# Designing a minibinder against a PIN domain

How does a small protein grip a surface where oily groups and charges lie side by side? This site on a PIN domain from Pseudomonadota mixes leucines and aromatic rings with acidic and basic side chains. A partner must cover the former without stranding the latter away from water.

Target sequence: MKVAIDTNILVRLFVIDDEKQHRQSLEILDQAENIIIPTTVFCETIWVLRRLYQQSNHDIYYKLSYFLTHPKLIYAQAEVEAGFAFMQEGGDFADGVNEYAGSQLGAESFATFDQKAIKLFKKLGKNIYSHS

Starting binder, 76 residues in three helices: MKKSKKKFREQLKNIAKSFFKELKELFKDTGKSEFELVSLVLTGDYKDNPKFKKLYKRKSKEFDKAYEEYKKEKKK

Predicted complex (target, then binder):
Amino acid sequence: MKVAIDTNILVRLFVIDDEKQHRQSLEILDQAENIIIPTTVFCETIWVLRRLYQQSNHDIYYKLSYFLTHPKLIYAQAEVEAGFAFMQEGGDFADGVNEYAGSQLGAESFATFDQKAIKLFKKLGKNIYSHS
Amino acid sequence: MKKSKKKFREQLKNIAKSFFKELKELFKDTGKSEFELVSLVLTGDYKDNPKFKKLYKRKSKEFDKAYEEYKKEKKK
Repeated sequence: MKVAIDTNILVRLFVIDDEKQHRQSLEILDQAENIIIPTTVFCETIWVLRRLYQQSNHDIYYKLSYFLTHPKLIYAQAEVEAGFAFMQEGGDFADGVNEYAGSQLGAESFATFDQKAIKLFKKLGKNIYSHS
Repeated sequence: MKKSKKKFREQLKNIAKSFFKELKELFKDTGKSEFELVSLVLTGDYKDNPKFKKLYKRKSKEFDKAYEEYKKEKKK
């Protein structure tokens, strides 16, 4: 069966704070023919791992980089790579995803109130919306 | 796709294959499933297994080396 998973399924692979859900997640993934991970699930999982479990950007990127080589996984590679690239510059994964996904839909600029994100995107040569 | 990005992806695939192969050997007598072994990498919990701790540390260094090489080539 080709199975799409939510954030709680994916988080249980990274943290074992609920033994029953951990086992159930492993069973779902082991039995699946393909495992589809929506980009929003990556955004939420990384946020949870950073904020609730205090994992570093380096450890999250390292662990996910290995995980994502698995042949069963299907995900939006370009969006996820954009998130990782921005995260490695010190930004939030979700901002990198959103800027990229918006550009692919035809956006000419990216609007945000996050001053750290604005600084990083300008350094990367991205066009940030100017409110004048 | 840029040549350096393709090279980095191939290096990651090779590191991951060898990591998973060594994990299977290390835990061969435990009956652990494929995603149980994957979860060992993702949790990073190796306190009770010095061989796993050493393996994880070595693979992390291999990753860091490949990533630093990719970053240097990307800037060129």

All structures and changes in binding here come from computation, not experiment. Each step mutates the best design so far.

## 1. F35N+S39A

What happens when helix 2 trades a ring for an amide and drops a hydroxyl? The pair is predicted to diminish binding. Binder F35 lies against target L29, D30, I35, H70 and K72; asparagine reaches only L29 and D30. Alanine gives up serine's hydrogen bond to the target L13 backbone, and binder E34 loses target H70. Either mutation could be responsible.

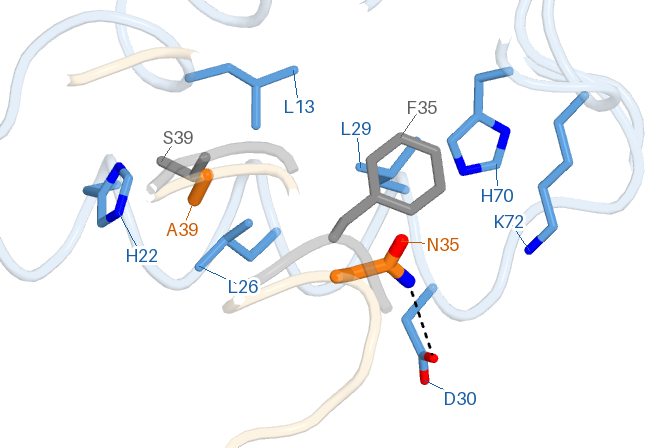
F35N+S39A near target L13, L29, D30 and H70, with old side chains gray, new ones orange and target residues blue. Dashes in these pictures mark polar contacts in a single prediction; the description keeps to bonds found in a majority of the models.

## 2. F8V+S39L

Suppose helix 1 loses a ring while helix 2 gains a leucine? Predicted binding diminishes sharply. Binder F8 only grazes target Y61 beforehand, and leucine cannot make serine's side-chain hydrogen bond. The mutant cannot be placed reliably, so contacts offer no explanation.

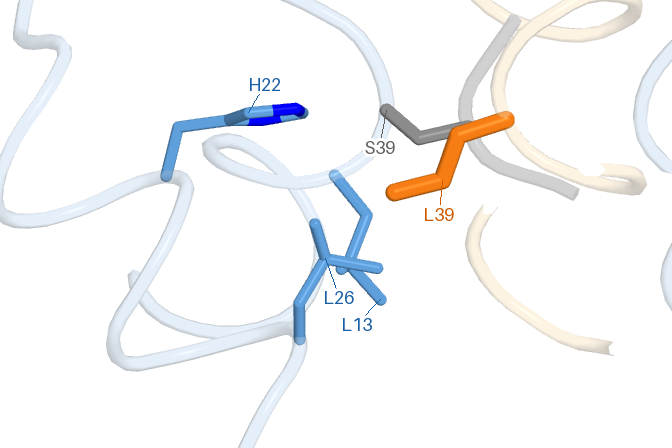
S39L with target L13, H22 and L26.

## 3. F19L+F35V+Y56W

How does resizing an aromatic residue in each helix play out? This is predicted to diminish binding. Binder L19 still meets target Y66, and W56 extends from target Y62 to K63 and Y66. But V35 reaches only target L26 and D30, and binder E34 again loses H70, suggesting that the F35 ring steadies this end.

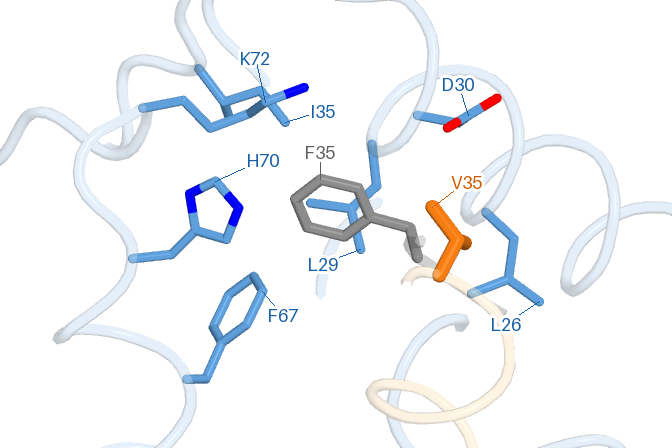
F35V with target L26, L29, D30, I35 and H70.

## 4. L12F+S39D

What about a ring in helix 1 and an acid in helix 2? A large drop in binding is predicted. Binder F12 gains target S65, Y66 and T69, while D39 hydrogen-bonds to target H22 instead of the L13 backbone. Putting a charge against target L26 may be costly, though neither mutation is tested alone.

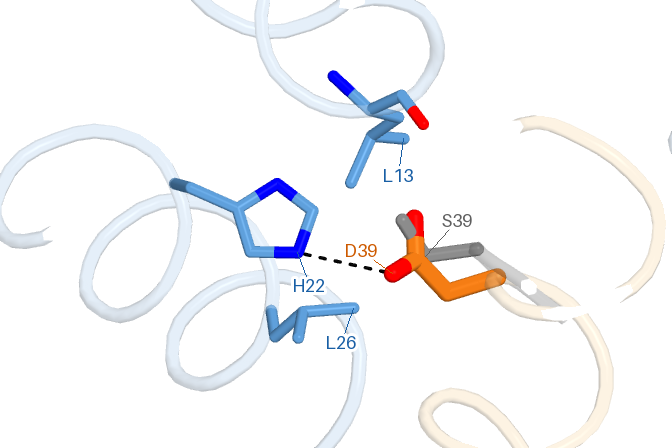
S39D with target L13, H22 and L26.

## 5. E34D+S60R

What follows from a shorter acid in helix 2 and an arginine in helix 3? The pair is predicted to boost binding, and both mutations carry forward. Binder D34 keeps the hydrogen bond to target H70. R60 adds a salt bridge to target D59 and rests against Y62, so it plausibly suits both the acid and the ring.

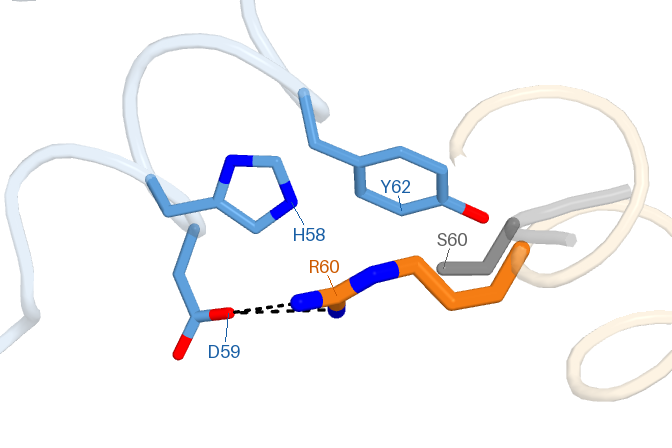
S60R with target H58, D59 and Y62.

## 6. A16H+F19I

Suppose helix 1 gains a ring at one position and loses one at another? Modelled binding gets a boost, and this becomes the best design so far. Binder H16 keeps alanine's contacts with target Y66 and T69 and adds a hydrogen bond to S65, while I19 still touches Y66. Histidine's polar ring seems well matched to these hydroxyl-bearing neighbours.

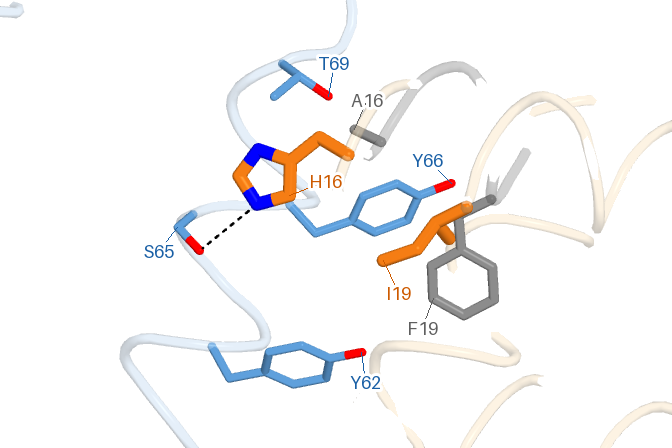
A16H+F19I with target Y62, S65, Y66 and T69.

## 7. Y56S+K59I+F63M

What if helix 3 exchanges two rings and a lysine for non-aromatic, neutral residues? This is predicted to diminish binding greatly. Binder S56 hydrogen-bonds to target Y62, and I59 leans on it. However, M63 loses phenylalanine's contacts with target H58 and Y61, and binder H16 loses its bond to S65. Broad rings may cover this aromatic patch better.

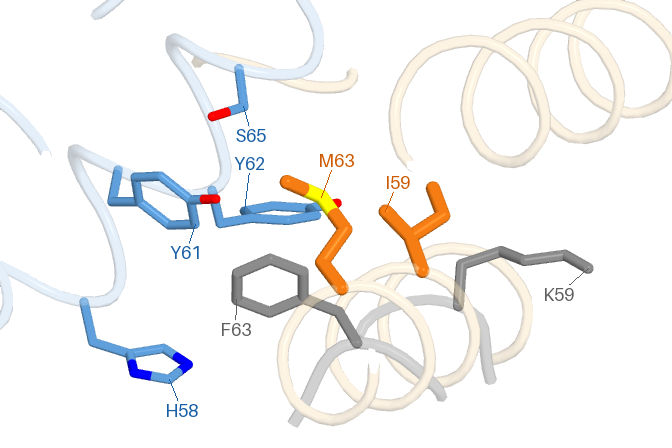
F63M and K59I with target H58, Y61, Y62 and S65.

## 8. H16Y+S33R+Y70V

How do a larger ring in helix 1, a loop arginine and a smaller residue in helix 3 combine? Computed binding falls steeply. Binder Y16 adds a hydrogen bond to the target Y62 backbone, and R33 forms salt bridges with target E27 and D30. V70 loses a marginal touch on target Q88, and binder K5 loses its salt bridge to E81. These contacts do not explain so large a fall.

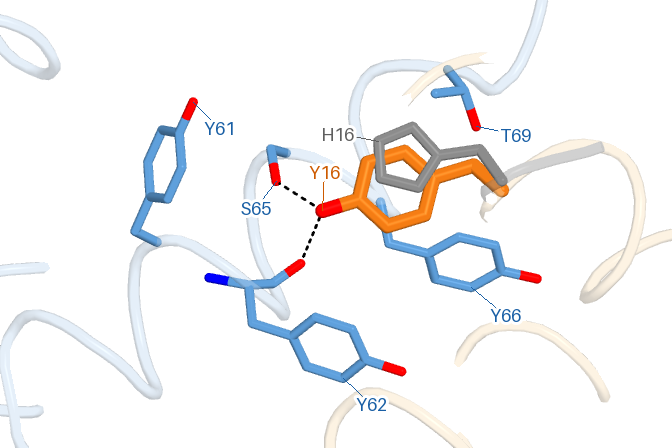
H16Y with target Y61, Y62, S65, Y66 and T69.

## 9. F8M+L12M+L42M

What does flexible methionine do at three hydrophobic positions? The trio is predicted to diminish binding. Binder M42 keeps leucine's partners, target L13, F14, K63 and F67, and M12 remains peripheral. M8 loses target Y61, which F8 covers in the best design so far, and binder T43 loses F14. Looser packing is a possible cause.

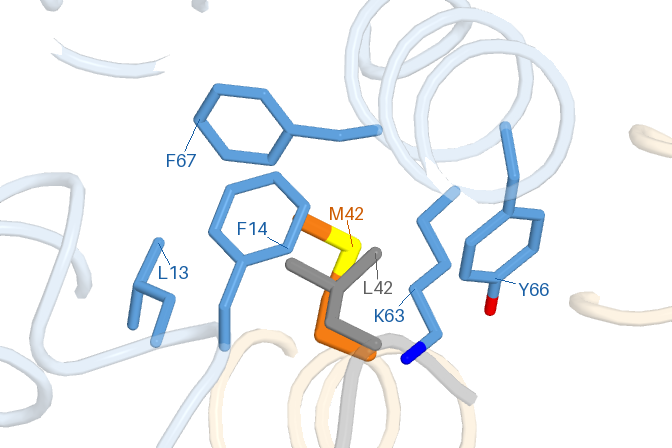
L42M with target L13, F14, K63, Y66 and F67.

## 10. L12E+I19L+L23A

What happens when helix 1 takes an acid, swaps isoleucine for leucine and shortens another side chain? The prediction is a boost in binding, and all three mutations are kept. Binder E12 hydrogen-bonds to target Y61, which leucine only skims, and binder R9 now bonds to it too. L19 retains target Y66, while A23 makes no lasting contact. The polar links may explain the gain. Binder S39 loses its bond to the target L13 backbone, so that bond appears dispensable.

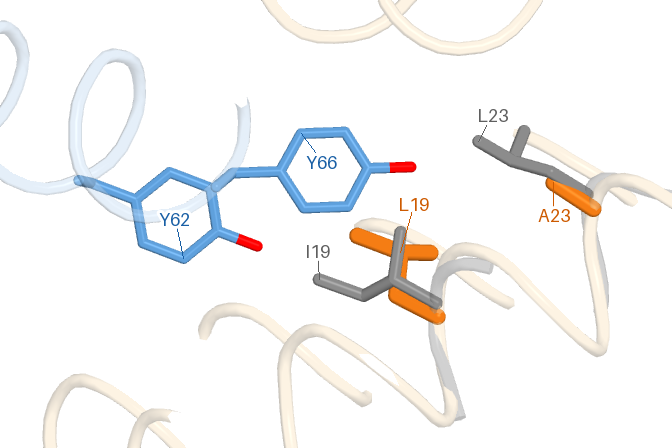
I19L+L23A with target Y62 and Y66.

## 11. E12S+L42F

What about serine in helix 1 and phenylalanine in helix 2? Binding is predicted to diminish sharply. Binder S12 and R9 both lack the hydrogen bonds to target Y61. F42 leaves target L13 and reaches L64, perhaps because the ring fits poorly in leucine's place. Either change could account for the loss.

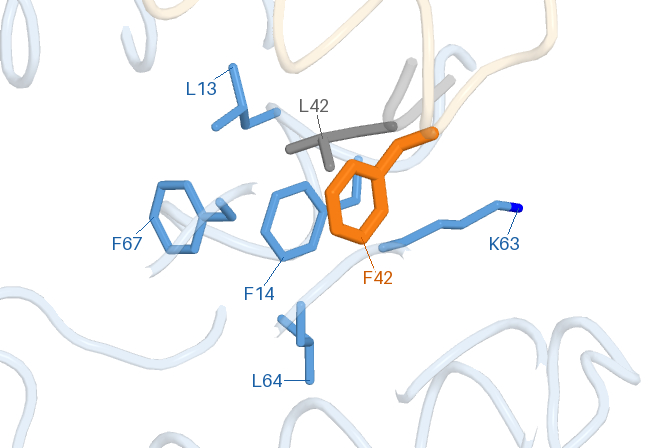
L42F with target L13, F14, K63, L64 and F67.

## 12. F35H+E36Y

How do two polar rings fare in helix 2? They are predicted to diminish binding. Binder H35 keeps target L29 and D30 but loses I35, F67 and H70, while Y36 finds no stable partner. Binder D34 also loses H70. As with asparagine and valine, the likely problem is poorer coverage of a largely hydrophobic patch.

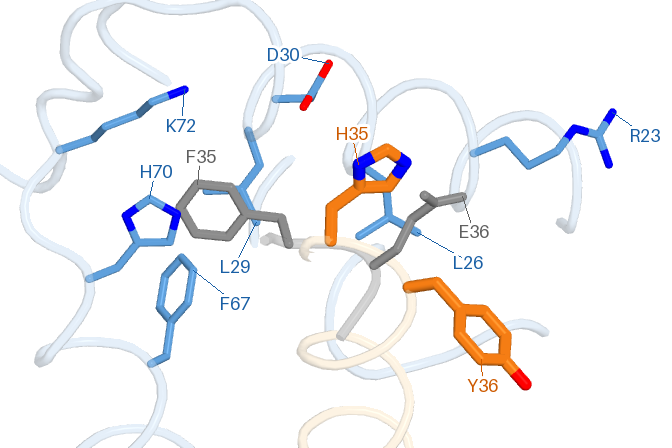
F35H+E36Y with target L26, L29, D30, F67 and H70.

## 13. K5E+V38I+L42V

Suppose a charge reverses in helix 1 while helix 2 redistributes its bulk? Predicted binding stays about level, so the best design so far stands. Binder E5 has no steady contact, and I38 adds target H70. V42 keeps target F14 and K63 but loses L13 and F67. Gains and losses may cancel, or each may be small.

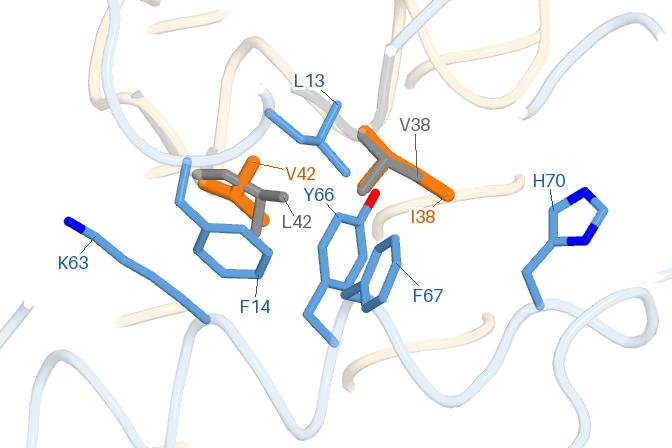
L42V and V38I with target L13, F14, K63, F67 and H70.

## 14. L42V+Y67F

And if that valine comes with one hydroxyl fewer in helix 3? Little change in binding is predicted, and neither mutation is kept. Binder V42 loses target F67 but holds L13, F14 and K63. Binder F67 meets target H58 and Q88 just as tyrosine does, suggesting the hydroxyl adds little.

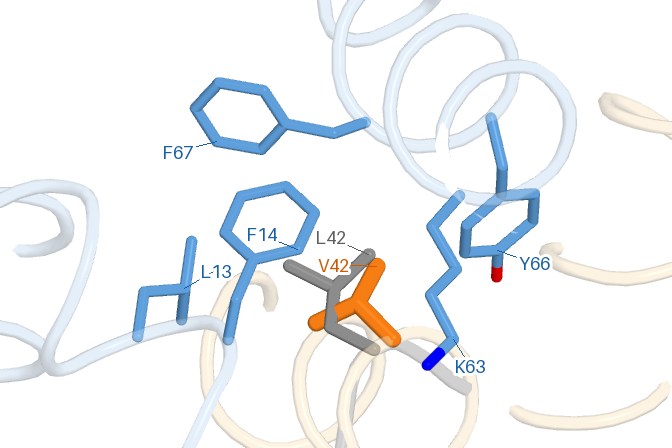
L42V with target L13, F14, K63, Y66 and F67.

## 15. L42V+T43S

What if two neighbours in helix 2 both shrink? Modelled binding is essentially unchanged, and the pair is set aside. Binder V42 again loses target F67, while S43 keeps target I16 but loses F14. Threonine's methyl group seems to contribute little here.

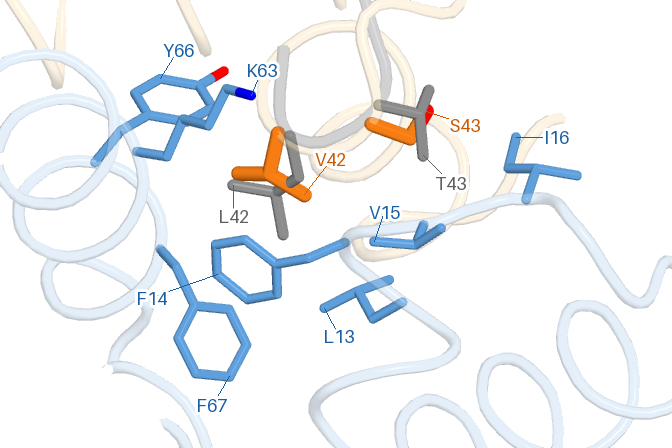
L42V+T43S with target L13, F14, I16, K63 and F67.

## 16. E12D+L42F

How does phenylalanine in helix 2 fare with a shorter acid in helix 1? The pair is predicted to diminish binding greatly. Binder D12 keeps the hydrogen bond to target Y61, although binder R9 and H16 lose bonds to Y61, S65 and Y66. F42 again reaches target L64, now losing both L13 and F67. Suspicion falls on the ring, though position 12 changes in both steps that use it.

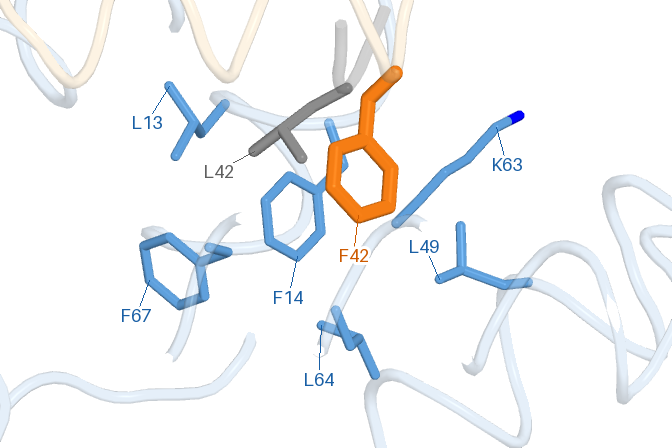
L42F with target L13, F14, K63, L64 and F67.

## 17. L42I+Y67W

What about isoleucine in helix 2 and tryptophan in helix 3? Predicted binding barely moves, and neither is adopted. Binder I42, like valine, holds target L13, F14 and K63 without F67. W67 keeps target H58 and Q88, so the larger ring finds no new partner.

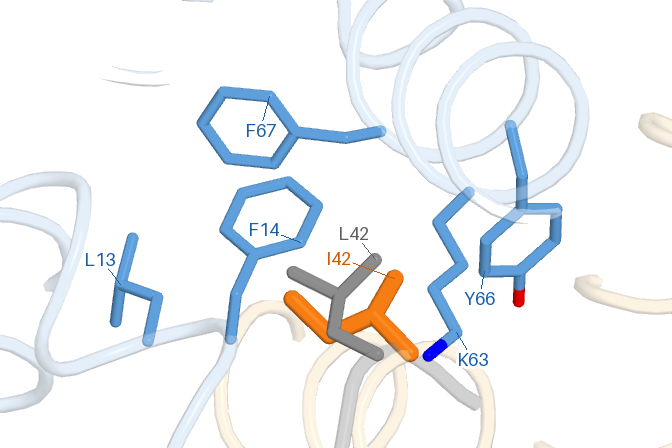
L42I with target L13, F14, K63, Y66 and F67.

## What this target wants

The best design comes from step 10 and differs from the start by L12E+A16H+F19L+L23A+E34D+S60R. Its interface is modelled with confidence, and it is predicted to bind far better than the starting binder.

Final sequence: MKKSKKKFREQEKNIHKSLFKEAKELFKDTGKSDFELVSLVLTGDYKDNPKFKKLYKRKRKEFDKAYEEYKKEKKK

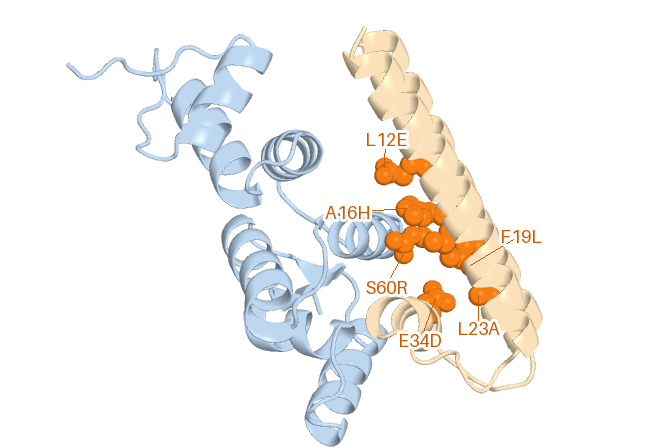
The final complex, with the target pale blue, the binder pale orange and side chains that differ from the start as orange spheres.

The predictions favor hydrophobic coverage supported by well-placed polar groups, though paired and triple mutations leave individual credit uncertain. In helix 1, they favor glutamate at 12 bonding to target Y61, histidine at 16 against target S65 and Y66, and a hydrophobic residue at 19. In helix 2, they favor an acid at 34 beside target H70, phenylalanine at 35 over target L29, I35 and F67, and leucine, valine or isoleucine at 42 against target F14 and K63. In helix 3, they favor rings at 56 and 63 around target Y62 and arginine at 60 for target D59, while 67 accepts tyrosine, phenylalanine or tryptophan.

The predictions argue against smaller or polar residues at binder position 35, leucine or aspartate at 39, phenylalanine at 42, and stripping the rings from positions 8, 56 and 63. Extra contacts alone are no guarantee of a predicted boost in binding.